The target is a fungal glutaredoxin domain-containing protein.

Target sequence: MGQSVEEKVDSLIKNNKVVIFSKSYCPYCSATKNLFKQLGVEAVVLELDQIDDGAAIQDYLQKKTGQRTVPNVFVAQQHVGGNSDVQAANSNGSLEKLLA

Starting minibinder sequence: PNYEDLFEREDVDLDEAIRAARYLRRRASGFWLNFFNFMLRFLRRLRRRGRISRREAEEYRDMLGDAKDFYQAVRAAQ

Every structure and every effect on binding described here was computed, not measured.

The first round made two edits to the binder, Trp32→Ile + Met63→Ala. Trp32 had rested against the target's Pro27 and Tyr28, and Met63 against its Tyr25. For this pair, predicted binding was lower, and the starting design remained the current lead. The variant had no reliable bound structure. Both edits shrank hydrophobic side chains, so lost packing seemed a likely cause, though neither could be blamed alone.

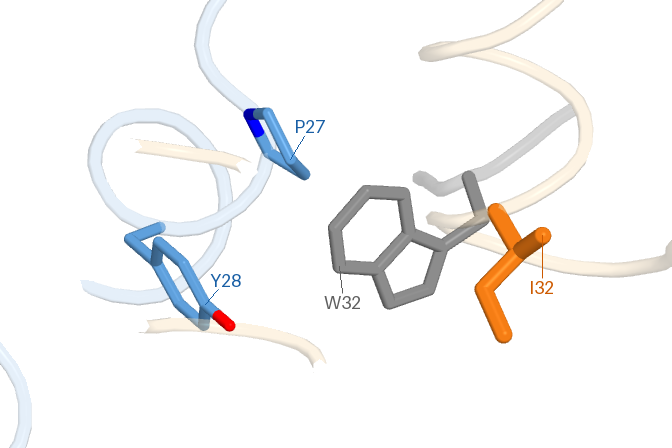
Trp32→Ile beside the target's Pro27 and Tyr28, overlaid on the earlier pose, with the old side chain gray, the new one orange and target residues blue. Dashes in these pictures mark polar contacts in a single prediction; a bond that most other predictions lack is treated as absent in the text.

Round two tried Phe38→Asp, on the binder's third helix, where the ring had lain against the target's Tyr25. The substitution reduced predicted affinity. The binder's placement became uncertain, probably because a short, charged side chain that prefers water is a poor partner for the face of an aromatic ring.

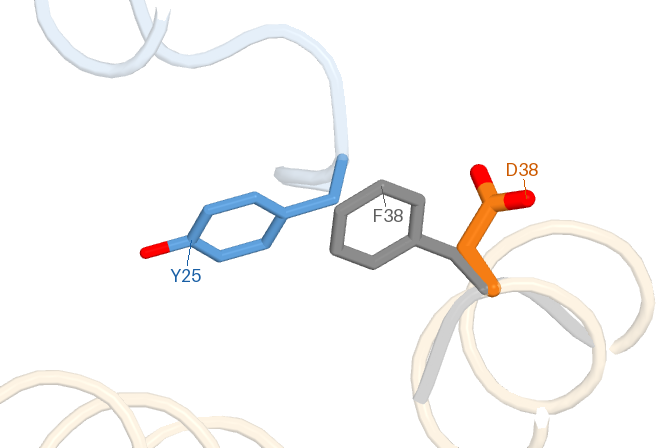
Phe38→Asp, overlaid on the earlier pose, with the target's Tyr25.

Next came Phe38→Trp + Asp69→Glu, changing that same ring and an aspartate that had hydrogen-bonded to the target's Tyr28. The prediction marked this as probably a worse binder than the current lead. No dependable contacts emerged. Each edit kept its chemical class while adding size, which suggested that fit mattered at one or both sites.

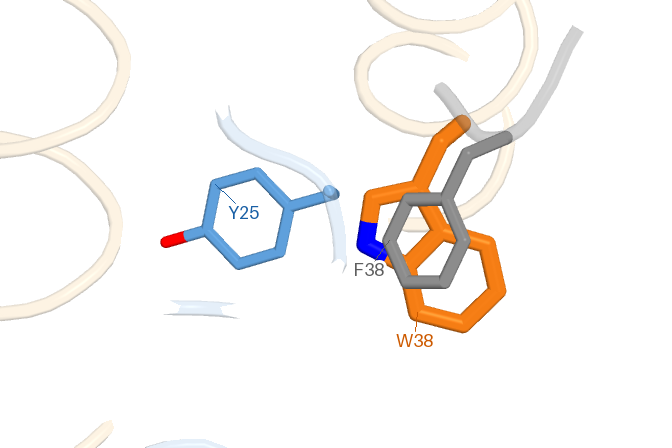
Phe38→Trp next to the target's Tyr25.

Round four was Phe35→His + Asp62→Lys. Phe35 had covered the target's Tyr25 and Pro27, while Asp62 had formed a salt bridge with its Lys23. After these edits, the binder was expected to hold on more loosely than the current lead. Its position was unresolved, but a lysine facing another lysine could have brought repulsion, and histidine offered a smaller, more polar ring.

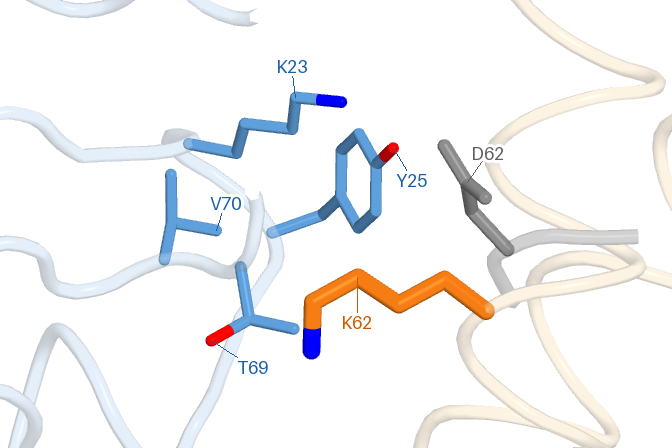
Asp62→Lys among the target's Lys23, Tyr25, Thr69 and Val70.

Phe35→Pro + Asp66→Ser changed the same phenylalanine, along with an aspartate that had only grazed the target's Cys26, Pro27 and Tyr28. For this combination, computed binding was lower. There was no trustworthy complex to inspect. Proline lacks the backbone hydrogen-bond donor a helix relies on, so it may have distorted the third helix as well as removing a ring.

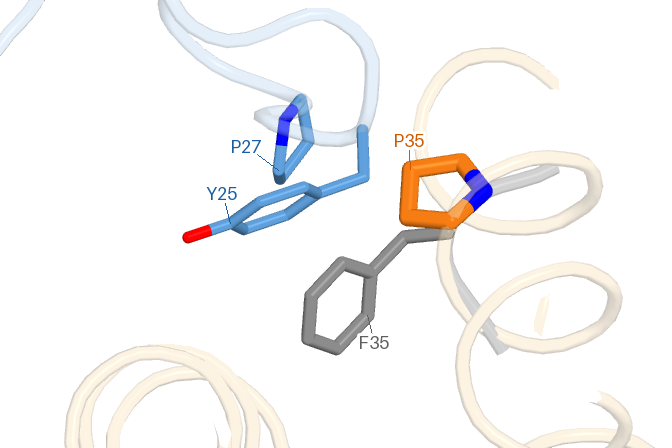
Phe35→Pro, superimposed on the earlier pose, near the target's Tyr25 and Pro27.

In round six, Phe35→Ser + Arg55→Leu replaced that ring again, plus an arginine in faint contact with the target's Asp52. The substitutions reduced modelled affinity, and the binder could not be placed with confidence. Small, polar serine presumably left the target's Tyr25 and Pro27 less covered, although losing the arginine may also have counted.

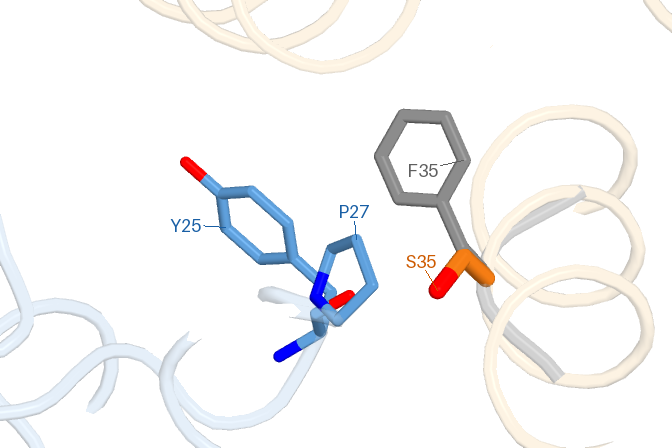
Phe35→Ser, laid over the earlier pose, with the target's Tyr25 and Pro27.

Asp62→Tyr + Met63→Tyr then altered two neighbours on the binder's fourth helix, the partners of the target's Lys23 and Tyr25 respectively. By the calculation, this was probably a worse binder. No clear bound arrangement appeared. The charge needed for the salt bridge was gone, and two adjacent rings may have crowded the surface.

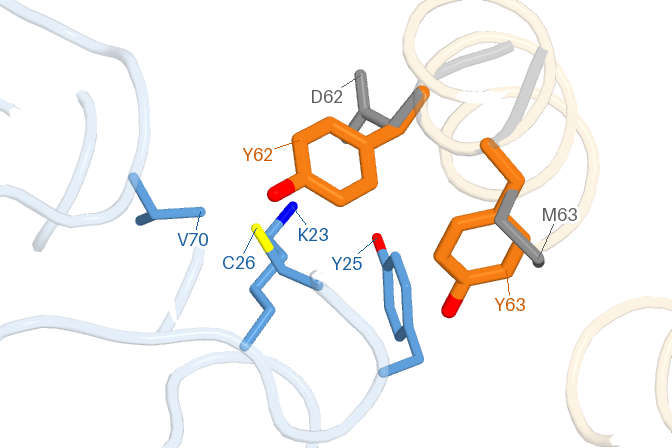
Asp62→Tyr + Met63→Tyr, overlaid on the earlier pose, near the target's Lys23, Tyr25, Cys26 and Val70.

Round eight tried Phe38→Arg + Arg55→Asp, where the old residues had leaned on the target's Tyr25 and brushed its Asp52. Afterwards, the binder's predicted hold was looser than the current lead's. The geometry was too uncertain to read, but plausible costs were a charge in a hydrophobic contact and a new acid near the target's own Asp52.

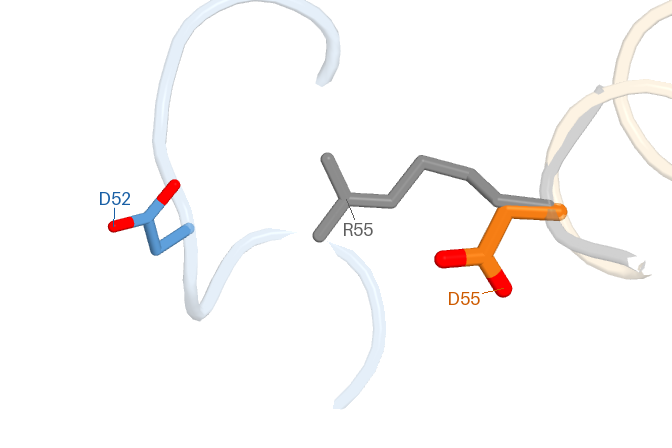
Arg55→Asp, superimposed on the earlier pose, with the target's Asp52.

Phe35→Tyr + Phe38→Asp changed both phenylalanines that had met the target's Tyr25. For this pair, predicted binding was lower, with no settled placement. Aspartate at binder position 38 had already been unfavorable alone, so the round said little about tyrosine at position 35.

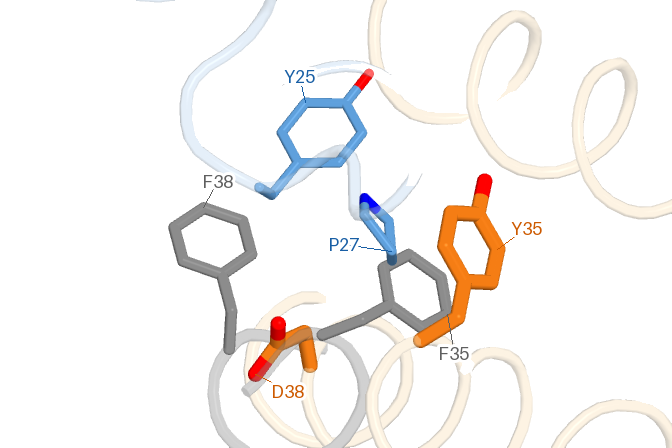
Phe35→Tyr + Phe38→Asp beside the target's Tyr25 and Pro27.

Round ten was Phe31→Tyr + Trp32→Leu. Phe31 had stretched along a target helix, touching Pro27, Ser30, Ala31 and Asn34, and Trp32 had met the target's Pro27 and Tyr28. The substitutions were about neutral for predicted affinity, so the starting design stayed the current lead.

The binder's Tyr31 kept the old contacts and added a hydrogen bond to the target's Asn34, while Leu32 reached only its Pro27. Elsewhere, the binder's Asp69 settled against the target's Tyr28, and its Glu59 lost a hydrogen bond to the target's Tyr25. Gains and losses may have cancelled.

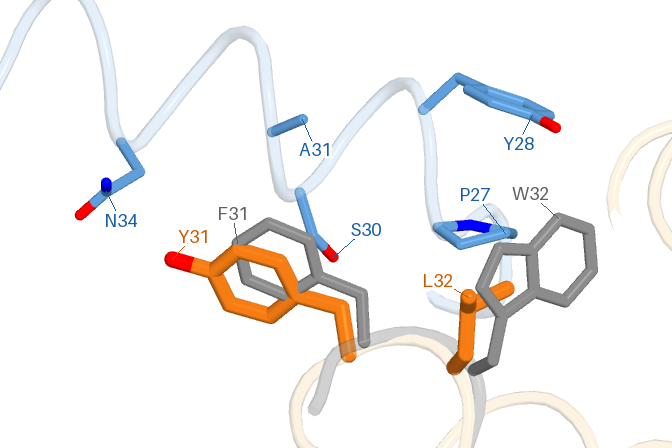
Phe31→Tyr + Trp32→Leu with the target's Pro27, Tyr28, Ser30, Ala31 and Asn34.

Next was Glu59→Gln + Asp66→Glu. Glu59 had both touched and hydrogen-bonded to the target's Tyr25, whereas Asp66 had skimmed the target from Cys26 to Tyr28. The prediction pointed to a probably weaker binder. One edit removed a charge and the other extended one outward, but without a reliable complex the cause stayed open.

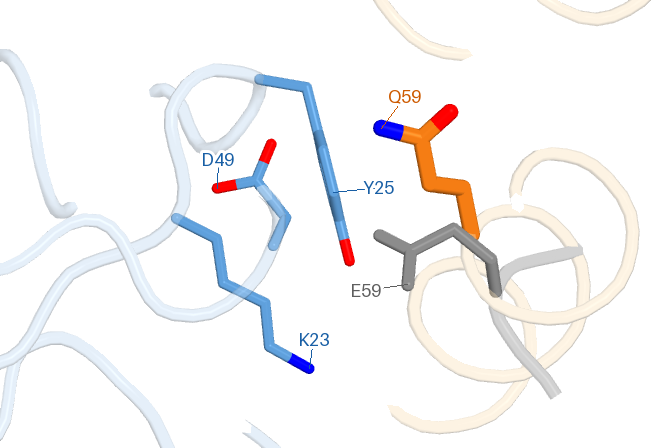
Glu59→Gln near the target's Lys23, Tyr25 and Asp49.

Round twelve made a single edit, Phe31→Ile, replacing the ring that had spanned the target's Pro27, Ser30, Ala31 and Asn34. After it, the binder was predicted to hold on far more tightly, and this design became the current lead.

Ile31 gave up the target's Asn34 and kept the rest. The binder's Asp66 now pressed against the target's Pro27, while its Glu59 lost the hydrogen bond to the target's Tyr25. A compact, branched hydrophobic side chain probably suited the small residues of this target helix better than a ring did, letting the binder seat itself differently.

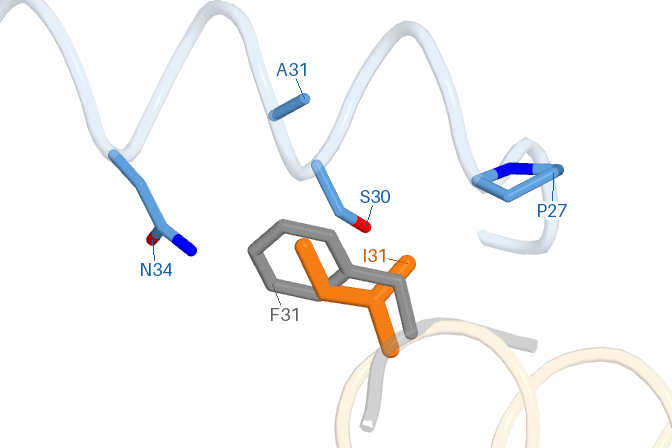
Phe31→Ile facing the target's Pro27, Ser30, Ala31 and Asn34.

With Ile31 carried forward, Glu59→Asp shortened an acid that now only brushed the target's Tyr25. For this edit, computed binding was about steady, and it was not kept. Asp59 made a salt bridge with the target's Lys23 and both touched and hydrogen-bonded to its Tyr25. Those contacts may have repaid little more than the cost of pulling polar groups out of water.

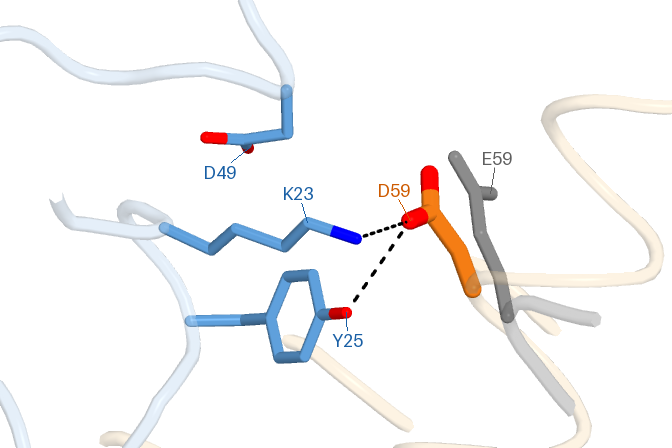
Glu59→Asp with the target's Lys23, Tyr25 and Asp49.

Round fourteen, Glu59→Asp + Ala73→Arg, repeated that edit and changed a fourth-helix alanine that had no lasting target contact. The pair was roughly neutral for modelled affinity, leaving the current lead in place. Asp59 made the same contacts as before, and Arg73 lay against the target's Tyr28 and hydrogen-bonded to it. Fixing a flexible, well-hydrated side chain in place may have offset that gain.

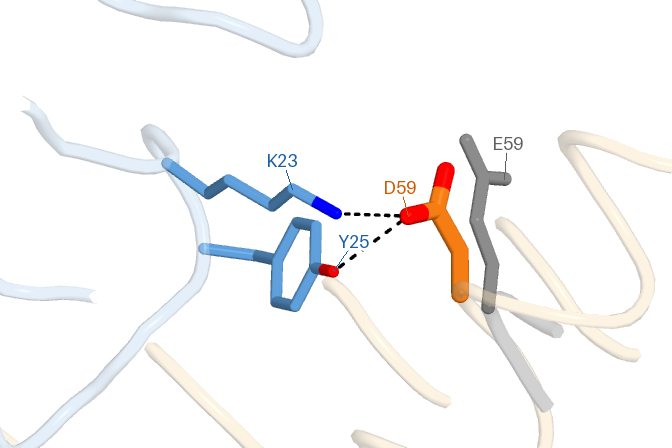
Glu59→Asp beside the target's Lys23 and Tyr25.

Then came Tyr3→Trp + Asp66→Tyr. Tyr3, in a binder loop, had no regular contact with the target, while Asp66 had been resting on the target's Pro27 and Tyr28. The calculation rated this as probably a better binder, and both edits entered the current lead.

Trp3 stayed off the interface, but Tyr66 spread across the target's Tyr25, Cys26, Pro27 and Tyr28. Trading a charge for a broad ring on this largely nonpolar patch was the likelier explanation, although the edits were never separated.

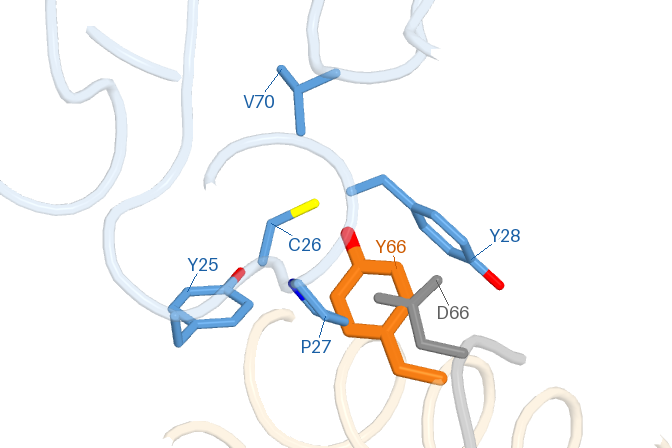
Asp66→Tyr with the target's Tyr25, Cys26, Pro27, Tyr28 and Val70.

Round sixteen tried Phe35→Trp, at a ring that in the current lead sat on the target's Pro27. After this edit, the binder was predicted to hold on far more loosely, so phenylalanine stayed.

Trp35 still met the target's Pro27 and added a hydrogen bond to the backbone of its Tyr25. However, the binder's Ile31 traded the target's Pro27 for Asn34, its Arg55 lost a hydrogen bond to the target's Ile51 backbone, and its Asp62 lost the salt bridge to the target's Lys23. The larger ring seemed to have levered the interface out of register.

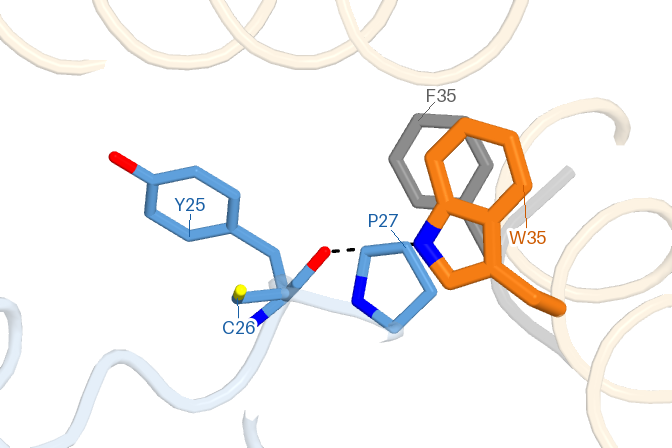
Phe35→Trp near the target's Tyr25, Cys26 and Pro27.

Asp5→Glu + Leu6→Phe changed two residues of the binder's first helix, neither in sustained contact with the target. For these edits, expected binding was essentially level, and they were dropped. The new side chains did not engage the target either, which probably explained the indifference.

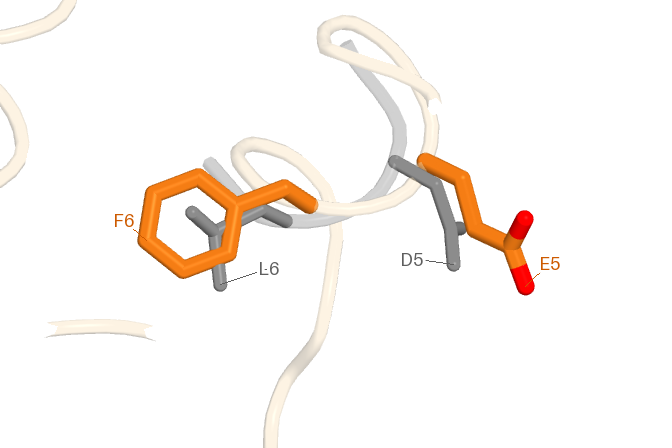
Asp5→Glu + Leu6→Phe, with no target residue near enough to draw.

Round eighteen was Lys68→Arg + Ala73→Arg, at fourth-helix positions that had no stable partner on the target. The substitutions left predicted affinity about the same and were not retained. Neither arginine found a steady contact, suggesting that the earlier reach from Arg73 to the target's Tyr28 depended on its surroundings.

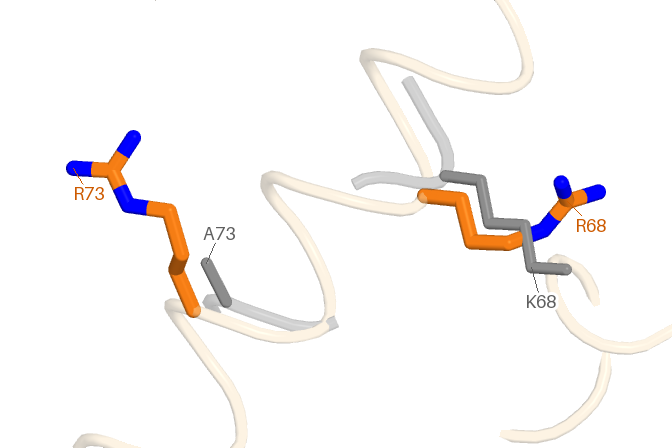
Lys68→Arg + Ala73→Arg, with no target residue within drawing distance.

Val12→Ile + Ala73→Arg changed a binder loop valine and that same alanine, both without persistent target contacts. The prediction was for a probably better binder, and this variant became the current lead.

Ile12 made no steady contact, Arg73 only grazed the target's Tyr28, and the binder's Arg55 came to rest against the target's Asp49. These contacts did not clearly explain the gain. Arg73 had appeared in neutral pairs before, hinting at an indirect role for Ile12, but neither edit was tested alone.

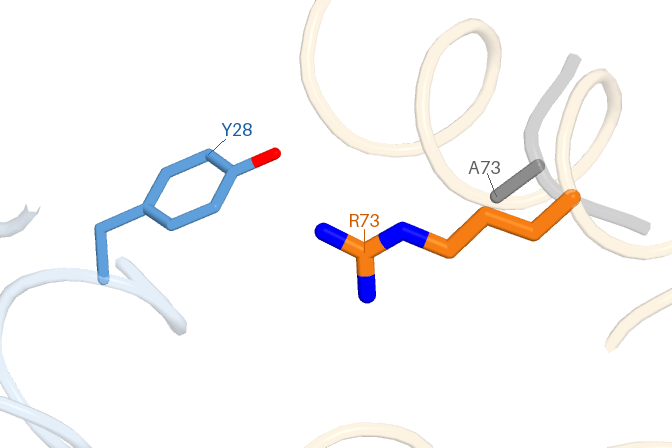
Ala73→Arg beside the target's Tyr28.

That design was the best overall. It carried Tyr3→Trp + Val12→Ile + Phe31→Ile + Asp66→Tyr + Ala73→Arg, had a confidently modelled interface, and was predicted to bind far better than the start.

Final sequence: PNWEDLFEREDIDLDEAIRAARYLRRRASGIWLNFFNFMLRFLRRLRRRGRISRREAEEYRDMLGYAKDFYQRVRAAQ

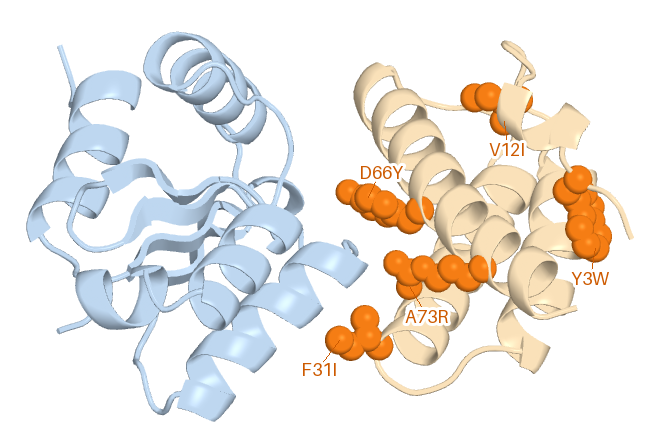
The whole final complex, with the target pale blue, the binder pale orange and the side chains that differ from the start as orange spheres.

So what did this target want? The predictions favored hydrophobic cover over its Tyr25, Pro27 and Tyr28, supplied by the binder's third and fourth helices. The clearest preference was for compact isoleucine at binder position 31, against the target's Pro27, Ser30 and Ala31. Tyrosine at 66, spanning the target's Tyr25 through Tyr28, also appeared favorable, though it arrived with a second edit. The binder's Trp32 and Phe35 completed the cover on the target's Pro27, with Trp32 also reaching Tyr28, and its Phe38, Met63 and Glu59 lay against the target's Tyr25.

Around that patch, the favored design kept polar partners: Asp62 for the target's Lys23 and Tyr25, Asp69 for its Tyr28, and Arg55 for its Leu48 backbone and Asp49.

The predictions argued most directly against tryptophan at binder position 35 and aspartate at 38. Paired edits also cautioned against polar residues or proline at 35, other replacements at 38, and giving up the acid at 62 or the methionine at 63. Extra hydrogen bonds and salt bridges did not reliably improve predicted binding, and side chains sized to fit the nonpolar patch appeared to matter more.